# Fitting a nanobody to a cyclophilin-like domain

The target is a cyclophilin-like domain-containing protein from Pseudoalteromonas. Its binding site spans strands and loops that mix aromatic, aliphatic and acidic side chains, and the binder is a 119-residue nanobody.

Target sequence: MHISLTIGETALTGTLLDTPAARDFYAQLPLQVSLSDFAQAEKIADLPKELSLSEAAAGCAGEPGDIAYYAPWGNLAIFYRHTAYAIGLVKLGALTGDLSALLAADGDTMCIRAQ

Starting nanobody: QLQLVESGGGLVQPGGSLRLSCEASGSGFSLYILAWYRQAPGKQRELVAWISAKGRSNYADSVKGRFTISRDNAKNTVYLQMNSLRPEDTAIYYCAANLKIEEGYVIHWGKGTPVTVSS

The two are predicted to dock like this:
């Protein structure tokens, strides 16, 4: 499953895994979300609906480029640095292409669409 | 820093019940996500259940409907009620606490409590 992400004039793409959580996320698209930065490692945004945790791993570490869901807070997370293992962090997929474009983007509103 | 001590493990017959407890010492218990993991001999450690600070819970498919995670913030304790136990539930059960803070993620592990399910 492929997605597009836009922040102002910046356009990014991502590829989602074929998992229940990723399919639930894809089914909610299109979305417009407010981004904020967390821990100087990830961009986060609240999601309007919880994702299924069926077949999900217990947790994972964040890796640069990861598109993930942090179930305990109900937020989307896009990582630009490595982070420690977190319970309830579920990988949904990854950004494709240049991660630096995420950091250079002008604005705090992200539109996410199915491709 | 949070320290975790599990108790309540033991030997039980198939179909029986046990309640595991994990008592925390240290500050900020109510802010942590709490979890139970288990590890059988020769297998990788696996999630059993977690419960968030706000009370959202999640279970491994193999234990859904049989196990219940709960927390009591006044007692700094997380519980795992295990019903309809099966031999495949035999494992060392570990308590874990995870906190997302501005500096990243912190995780603490207990030492484990053994559970054996056999006739």

All structures and binding effects here are computed, and none is measured. Numbering runs sequentially along each chain and follows no antibody scheme. Each mutant is made from, and compared with, the current lead, which at first is the starting nanobody.

## The three CDRs

Problem: What is the predicted binding outcome of R56N?

Solution: A reduction. In CDR2, Arg56 forms a salt bridge with target Glu50 and hydrogen bonds to target Tyr69 and the Ala71 backbone. The mutant cannot be placed reliably, but a short, neutral asparagine probably lacks the reach and charge for this job.

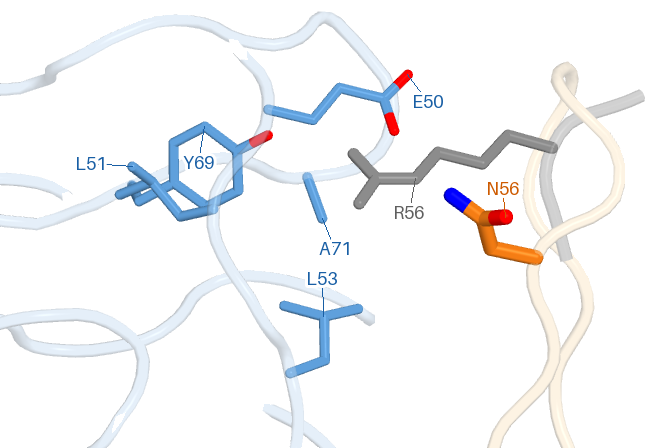
R56N beside target Glu50, Tyr69 and Ala71, with the old side chain gray, the new one orange and target residues blue. Dashes in these pictures mark polar contacts in a single prediction; only those that persist from model to model count as bonds in the text.

Problem: Does K100W improve predicted binding?

Solution: No, it stays about the same, and the lead is unchanged. In CDR3, Lys100 lies against target Phe38, Tyr70 and Trp73 and pairs with Glu42. Tryptophan keeps the aromatic contacts and adds target Ala86, but the salt bridge goes, as does the hydrogen bond from binder Tyr105 to Glu42. Extra packing may offset the polar losses.

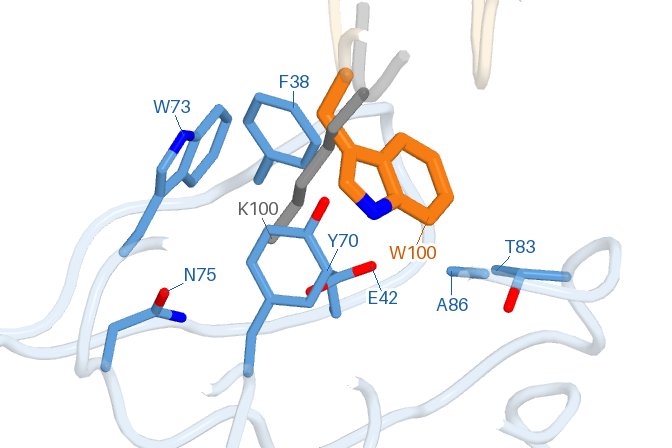
K100W among target Phe38, Glu42, Tyr70, Trp73 and Ala86.

Problem: How does I33Y stack up against the current lead?

Solution: Far behind it in predicted binding. Ile33, in CDR1, rests on target Pro72 and Ile87. No dependable pose emerges with tyrosine, whose ring is probably too large for this space.

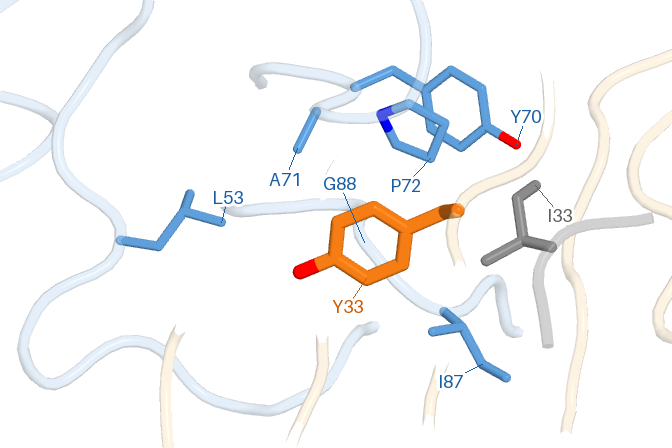
I33Y near target Pro72 and Ile87.

Problem: Would W50Q be expected to raise or lower binding?

Solution: Lower it, and by a lot. Trp50, in CDR2, spreads across target Leu53, Ala71, Pro72 and Ile87. The mutant's placement is uncertain, and a smaller, polar glutamine seems unable to cover this hydrophobic patch.

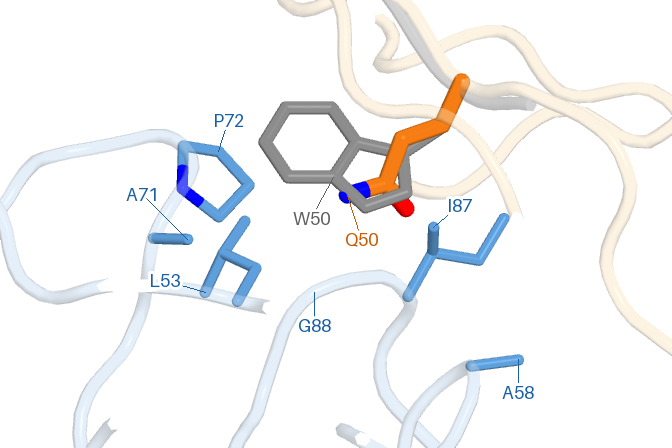
W50Q, laid onto the earlier design's pose, with target Leu53, Ala71, Pro72 and Ile87.

Problem: Does R56K leave predicted affinity where it is?

Solution: No, it increases, and this mutant becomes the current lead. Lys56 retains the salt bridge to target Glu50 and the bond to the Ala71 backbone, while giving up arginine's packing on Glu50 and its bond to Tyr69. Taken with R56N, this suggests that a long, positive side chain matters, though the contacts do not explain lysine's advantage.

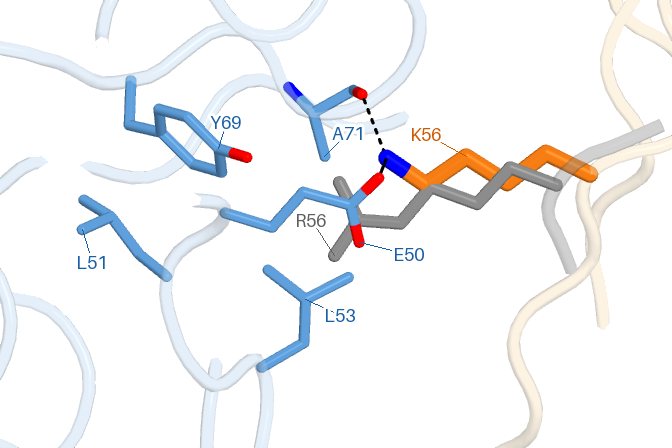
R56K beside target Glu50, Tyr69 and Ala71.

## CDR3 and the target's loops

Problem: What does E102L do to predicted binding?

Solution: It reduces it. Binder Glu102 only grazes target Phe38 and Ala39, and leucine does the same. Binder Trp50 even regains contact with target Leu53, so the contacts leave this decline unexplained.

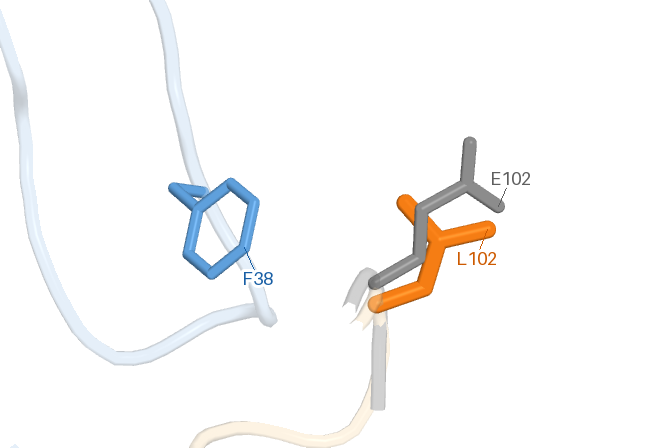
E102L near target Phe38.

Problem: Is Y105S predicted to make the nanobody bind better?

Solution: Yes, and the mutation is carried forward. Binder Tyr105 hydrogen bonds to target Glu42 and leans on Tyr70, Thr83 and Ala86. Serine trades all this for a bond to the backbone of target Tyr85. Meanwhile, binder Glu102 settles against target Phe38 and bonds to the Ala39 backbone. A small polar residue may let CDR3 seat more closely.

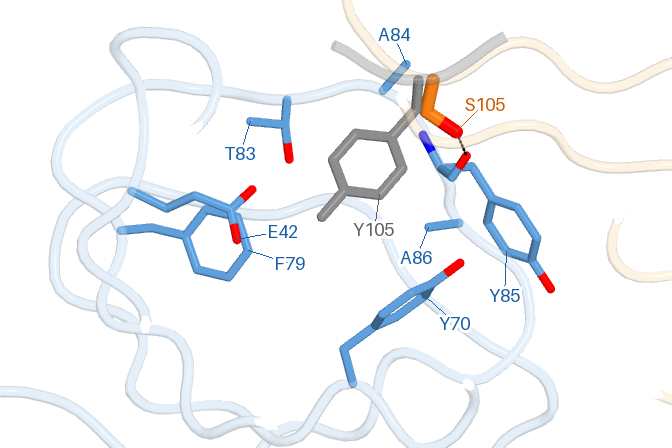
Y105S with target Glu42, Tyr70, Thr83, Tyr85 and Ala86.

Problem: Where does N98Y stand against the current lead on predicted binding?

Solution: Behind it. Binder Asn98 both touches target Ile87 and hydrogen bonds to its backbone, whereas tyrosine keeps only the packing. The bonds from binder Tyr37 and Ser105 to target Tyr85 also disappear, suggesting that the ring displaces its neighbours.

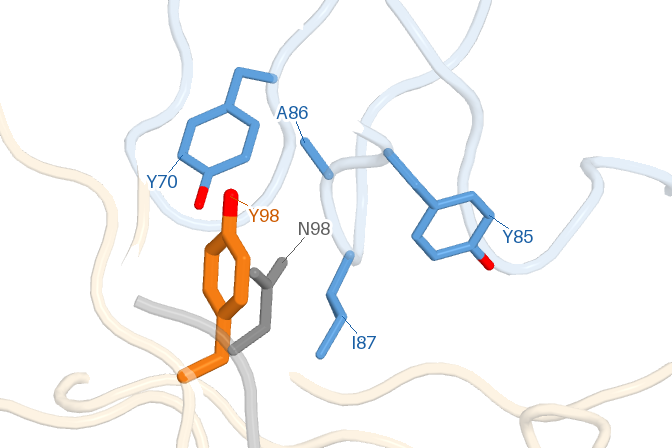
N98Y beside target Tyr85, Ala86 and Ile87.

Problem: Should we expect S105I to raise or lower binding?

Solution: Lower it, most likely. Isoleucine has no hydroxyl to offer the backbone of target Tyr85 and merely brushes that loop. Binder Tyr37 and Asn98 lose their hydrogen bonds to the loop too. Since serine outperforms both isoleucine and tyrosine, this position appears to favor a compact polar group.

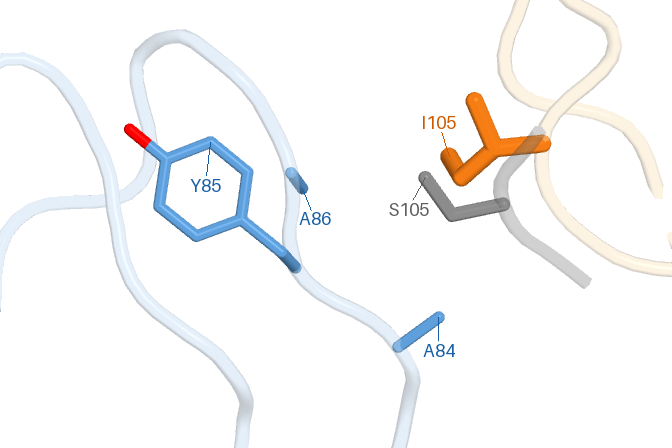
S105I beside target Ala84, Tyr85 and Ala86.

## Around target Ile87 and the aromatic cluster

Problem: Does W50F leave predicted affinity intact?

Solution: No, it drops sharply. Binder Trp50 reaches from target Leu53 to Pro72 and Ile87, and with phenylalanine no trustworthy pose is found. Being aromatic is apparently insufficient without the breadth of tryptophan's double ring.

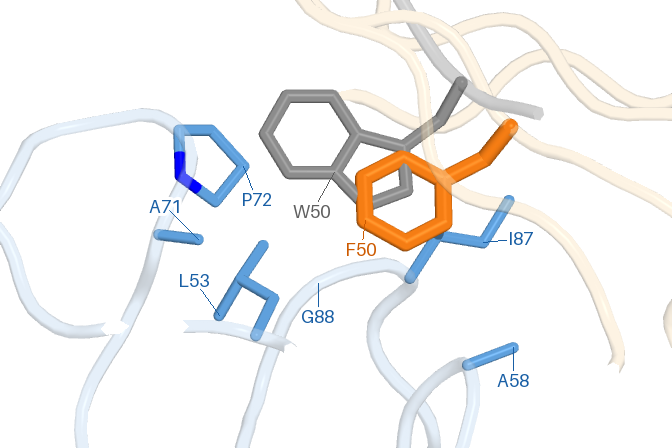
W50F among target Leu53, Ala71, Pro72 and Ile87.

Problem: What binding outcome is computed for A35M?

Solution: A large reduction. The methyl group of binder Ala35 sits against target Ile87, which binder Tyr37, Trp50 and Asn98 also surround. The mutant has no reliable pose, but methionine plausibly overfills this crowded spot.

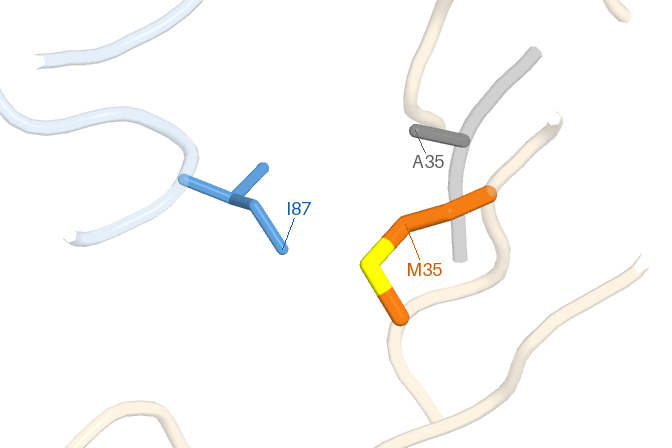
A35M next to target Ile87.

Problem: Does K100G strengthen modelled binding?

Solution: No, it weakens it. Without the lysine side chain, the binder loses a salt bridge to target Glu42 and this position's packing against Phe38, Tyr70 and Trp73. Binder Ile101 picks up Phe38 and Tyr70, but binder Tyr37, Glu102 and Ser105 lose hydrogen bonds. As tryptophan is tolerated here, covering the aromatic cluster may matter more than charge alone.

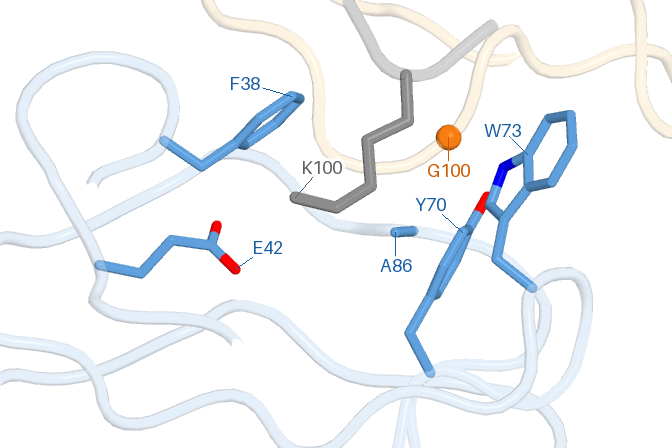
K100G among target Phe38, Glu42, Tyr70 and Trp73.

## Facing target Pro72 and Phe38

Problem: How does S52M compare with the current lead on predicted binding?

Solution: It falls far behind. Ser52, in CDR2, tucks against target Pro72. With methionine the complex cannot be modelled with confidence, perhaps because a long side chain has little room beside the rigid proline.

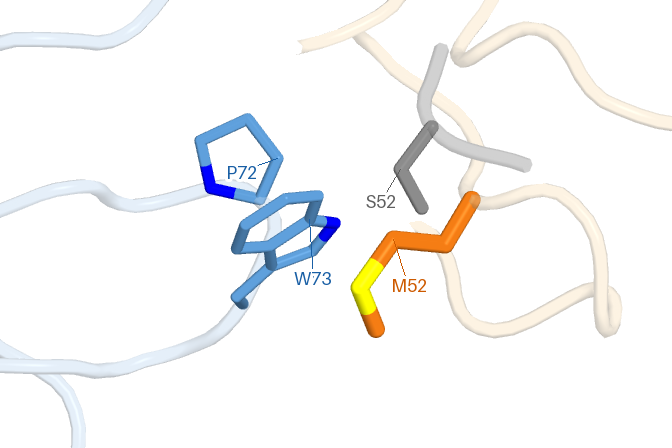
S52M near target Pro72 and Trp73.

Problem: Which way would W50V be expected to move binding?

Solution: Steeply down. Valine is hydrophobic but probably too small to replace tryptophan across target Leu53, Ala71, Pro72 and Ile87, and no convincing pose results. Glutamine, phenylalanine and valine all point to a need for the full indole.

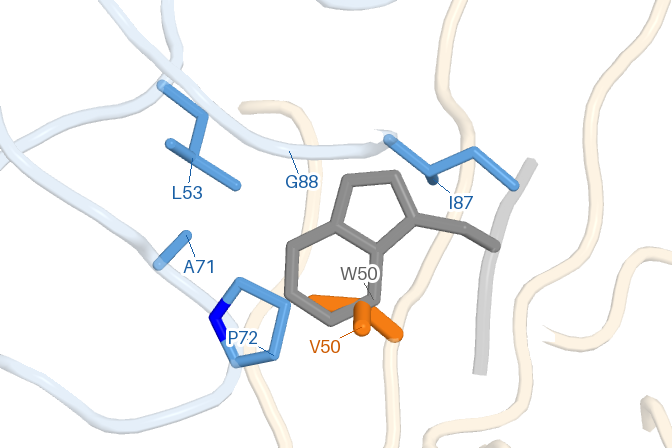
W50V among target Leu53, Ala71, Pro72 and Ile87.

Problem: Does predicted affinity stay the same with I101S?

Solution: No, it rises greatly, and this mutant takes over as the current lead. At this CDR3 position, isoleucine and serine alike only skim target Phe38 and Ala39, so the contacts do not account for the gain. Serine might suit the loop's shape or its exposure to water, but that is conjecture.

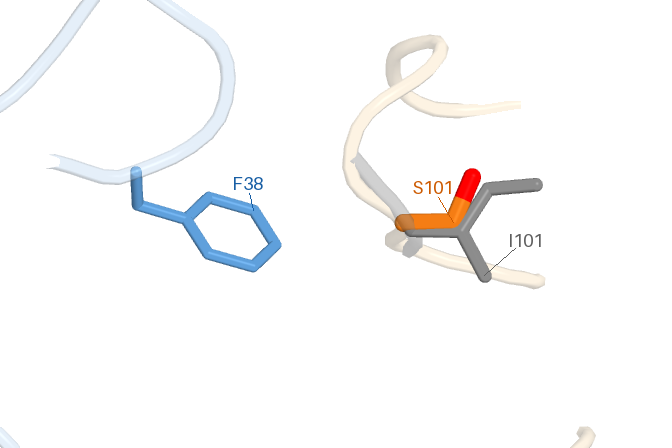
I101S near target Phe38.

Problem: What is the expected effect of S52Q on binding?

Solution: A large reduction. Glutamine touches target Pro72 as serine does, but binder Lys56 loses its bond to the target's Ala71 backbone, and binder Asn58 leaves target Leu53. A new contact between binder Asn98 and target Ala86 does not compensate. The longer side chain seems to lever CDR2 away.

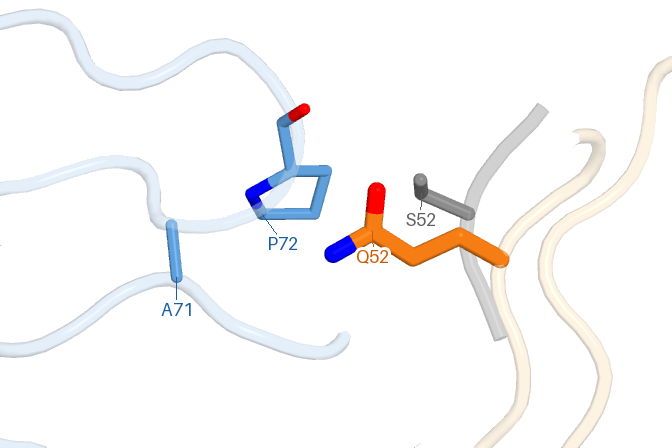
S52Q beside target Ala71 and Pro72.

Problem: Does I33V give better predicted binding?

Solution: Yes, and it joins the current lead. Before this mutation, binder Ile33 now touches only target Pro72. Valine contacts both Pro72 and Ile87, and binder Lys56 gains a hydrogen bond to target Tyr69. Trimming a carbon may allow a closer fit, consistent with bulky tyrosine faring so poorly here.

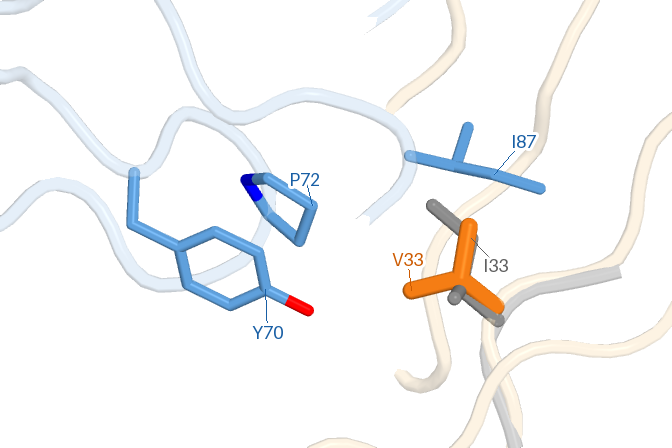
I33V with target Tyr70, Pro72 and Ile87.

Problem: How does S52K measure up to the current lead?

Solution: Far behind it in predicted binding. Lysine preserves serine's contact with target Pro72, yet binder Lys56 loses its bonds to target Tyr69 and the Ala71 backbone. Nonpolar, polar and charged replacements all fare badly at position 52, so size is the likely common cause.

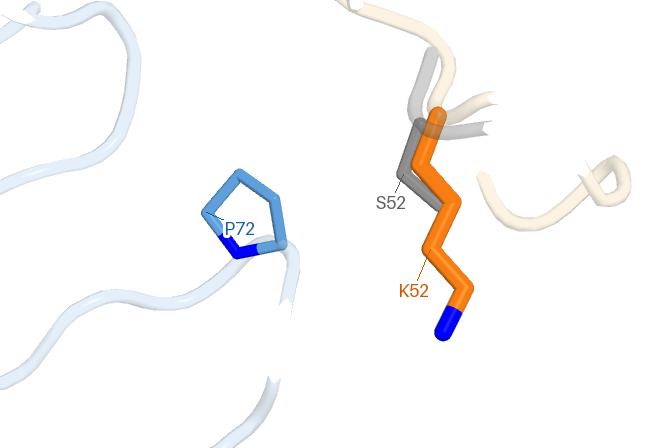
S52K next to target Pro72.

## The whole interface

The best design overall is I33V/R56K/I101S/Y105S. It is predicted to bind far better than the starting nanobody, and its interface is modelled with confidence.

Final nanobody: QLQLVESGGGLVQPGGSLRLSCEASGSGFSLYVLAWYRQAPGKQRELVAWISAKGKSNYADSVKGRFTISRDNAKNTVYLQMNSLRPEDTAIYYCAANLKSEEGSVIHWGKGTPVTVSS

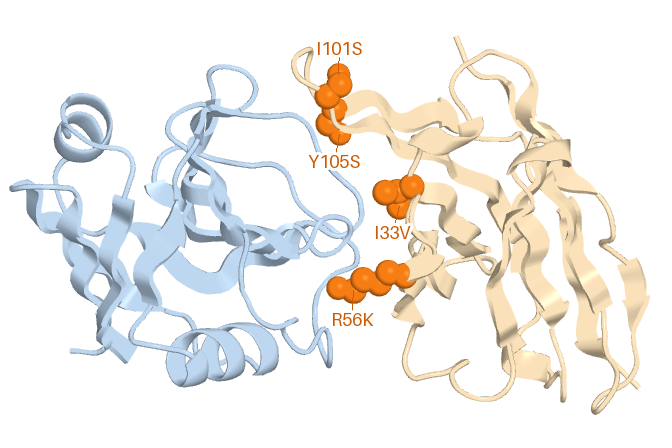
The final complex, with the target pale blue, the binder pale orange and the I33V/R56K/I101S/Y105S side chains as orange spheres.

What, then, does this target want? Over its hydrophobic patch of Leu53, Ala71, Pro72 and Ile87, the predictions favor the broad ring of binder Trp50, flanked by compact residues: Val33, Ala35 and Ser52. The binder's framework Tyr37 and Leu47 extend the contact to target Ala58, though neither is varied here.

For the acidic residues, the predictions favor long, positive partners. Binder Lys56 meets target Glu50, while binder Lys100 crosses the aromatic cluster to target Glu42, a position where tryptophan serves about equally well. The target's loop backbones suit polar side chains, with binder Asn98, Glu102 and Ser105 bonding to target Ile87, Ala39 and Tyr85 respectively. Serine is also strongly preferred to isoleucine at binder position 101, for reasons that remain unclear.

On the binder, the predictions argue against shrinking Trp50, adding bulk at 33, 35 or 52, making 56 short and neutral, removing the side chain at 100, or placing bulky hydrophobic groups at 98, 102 or 105.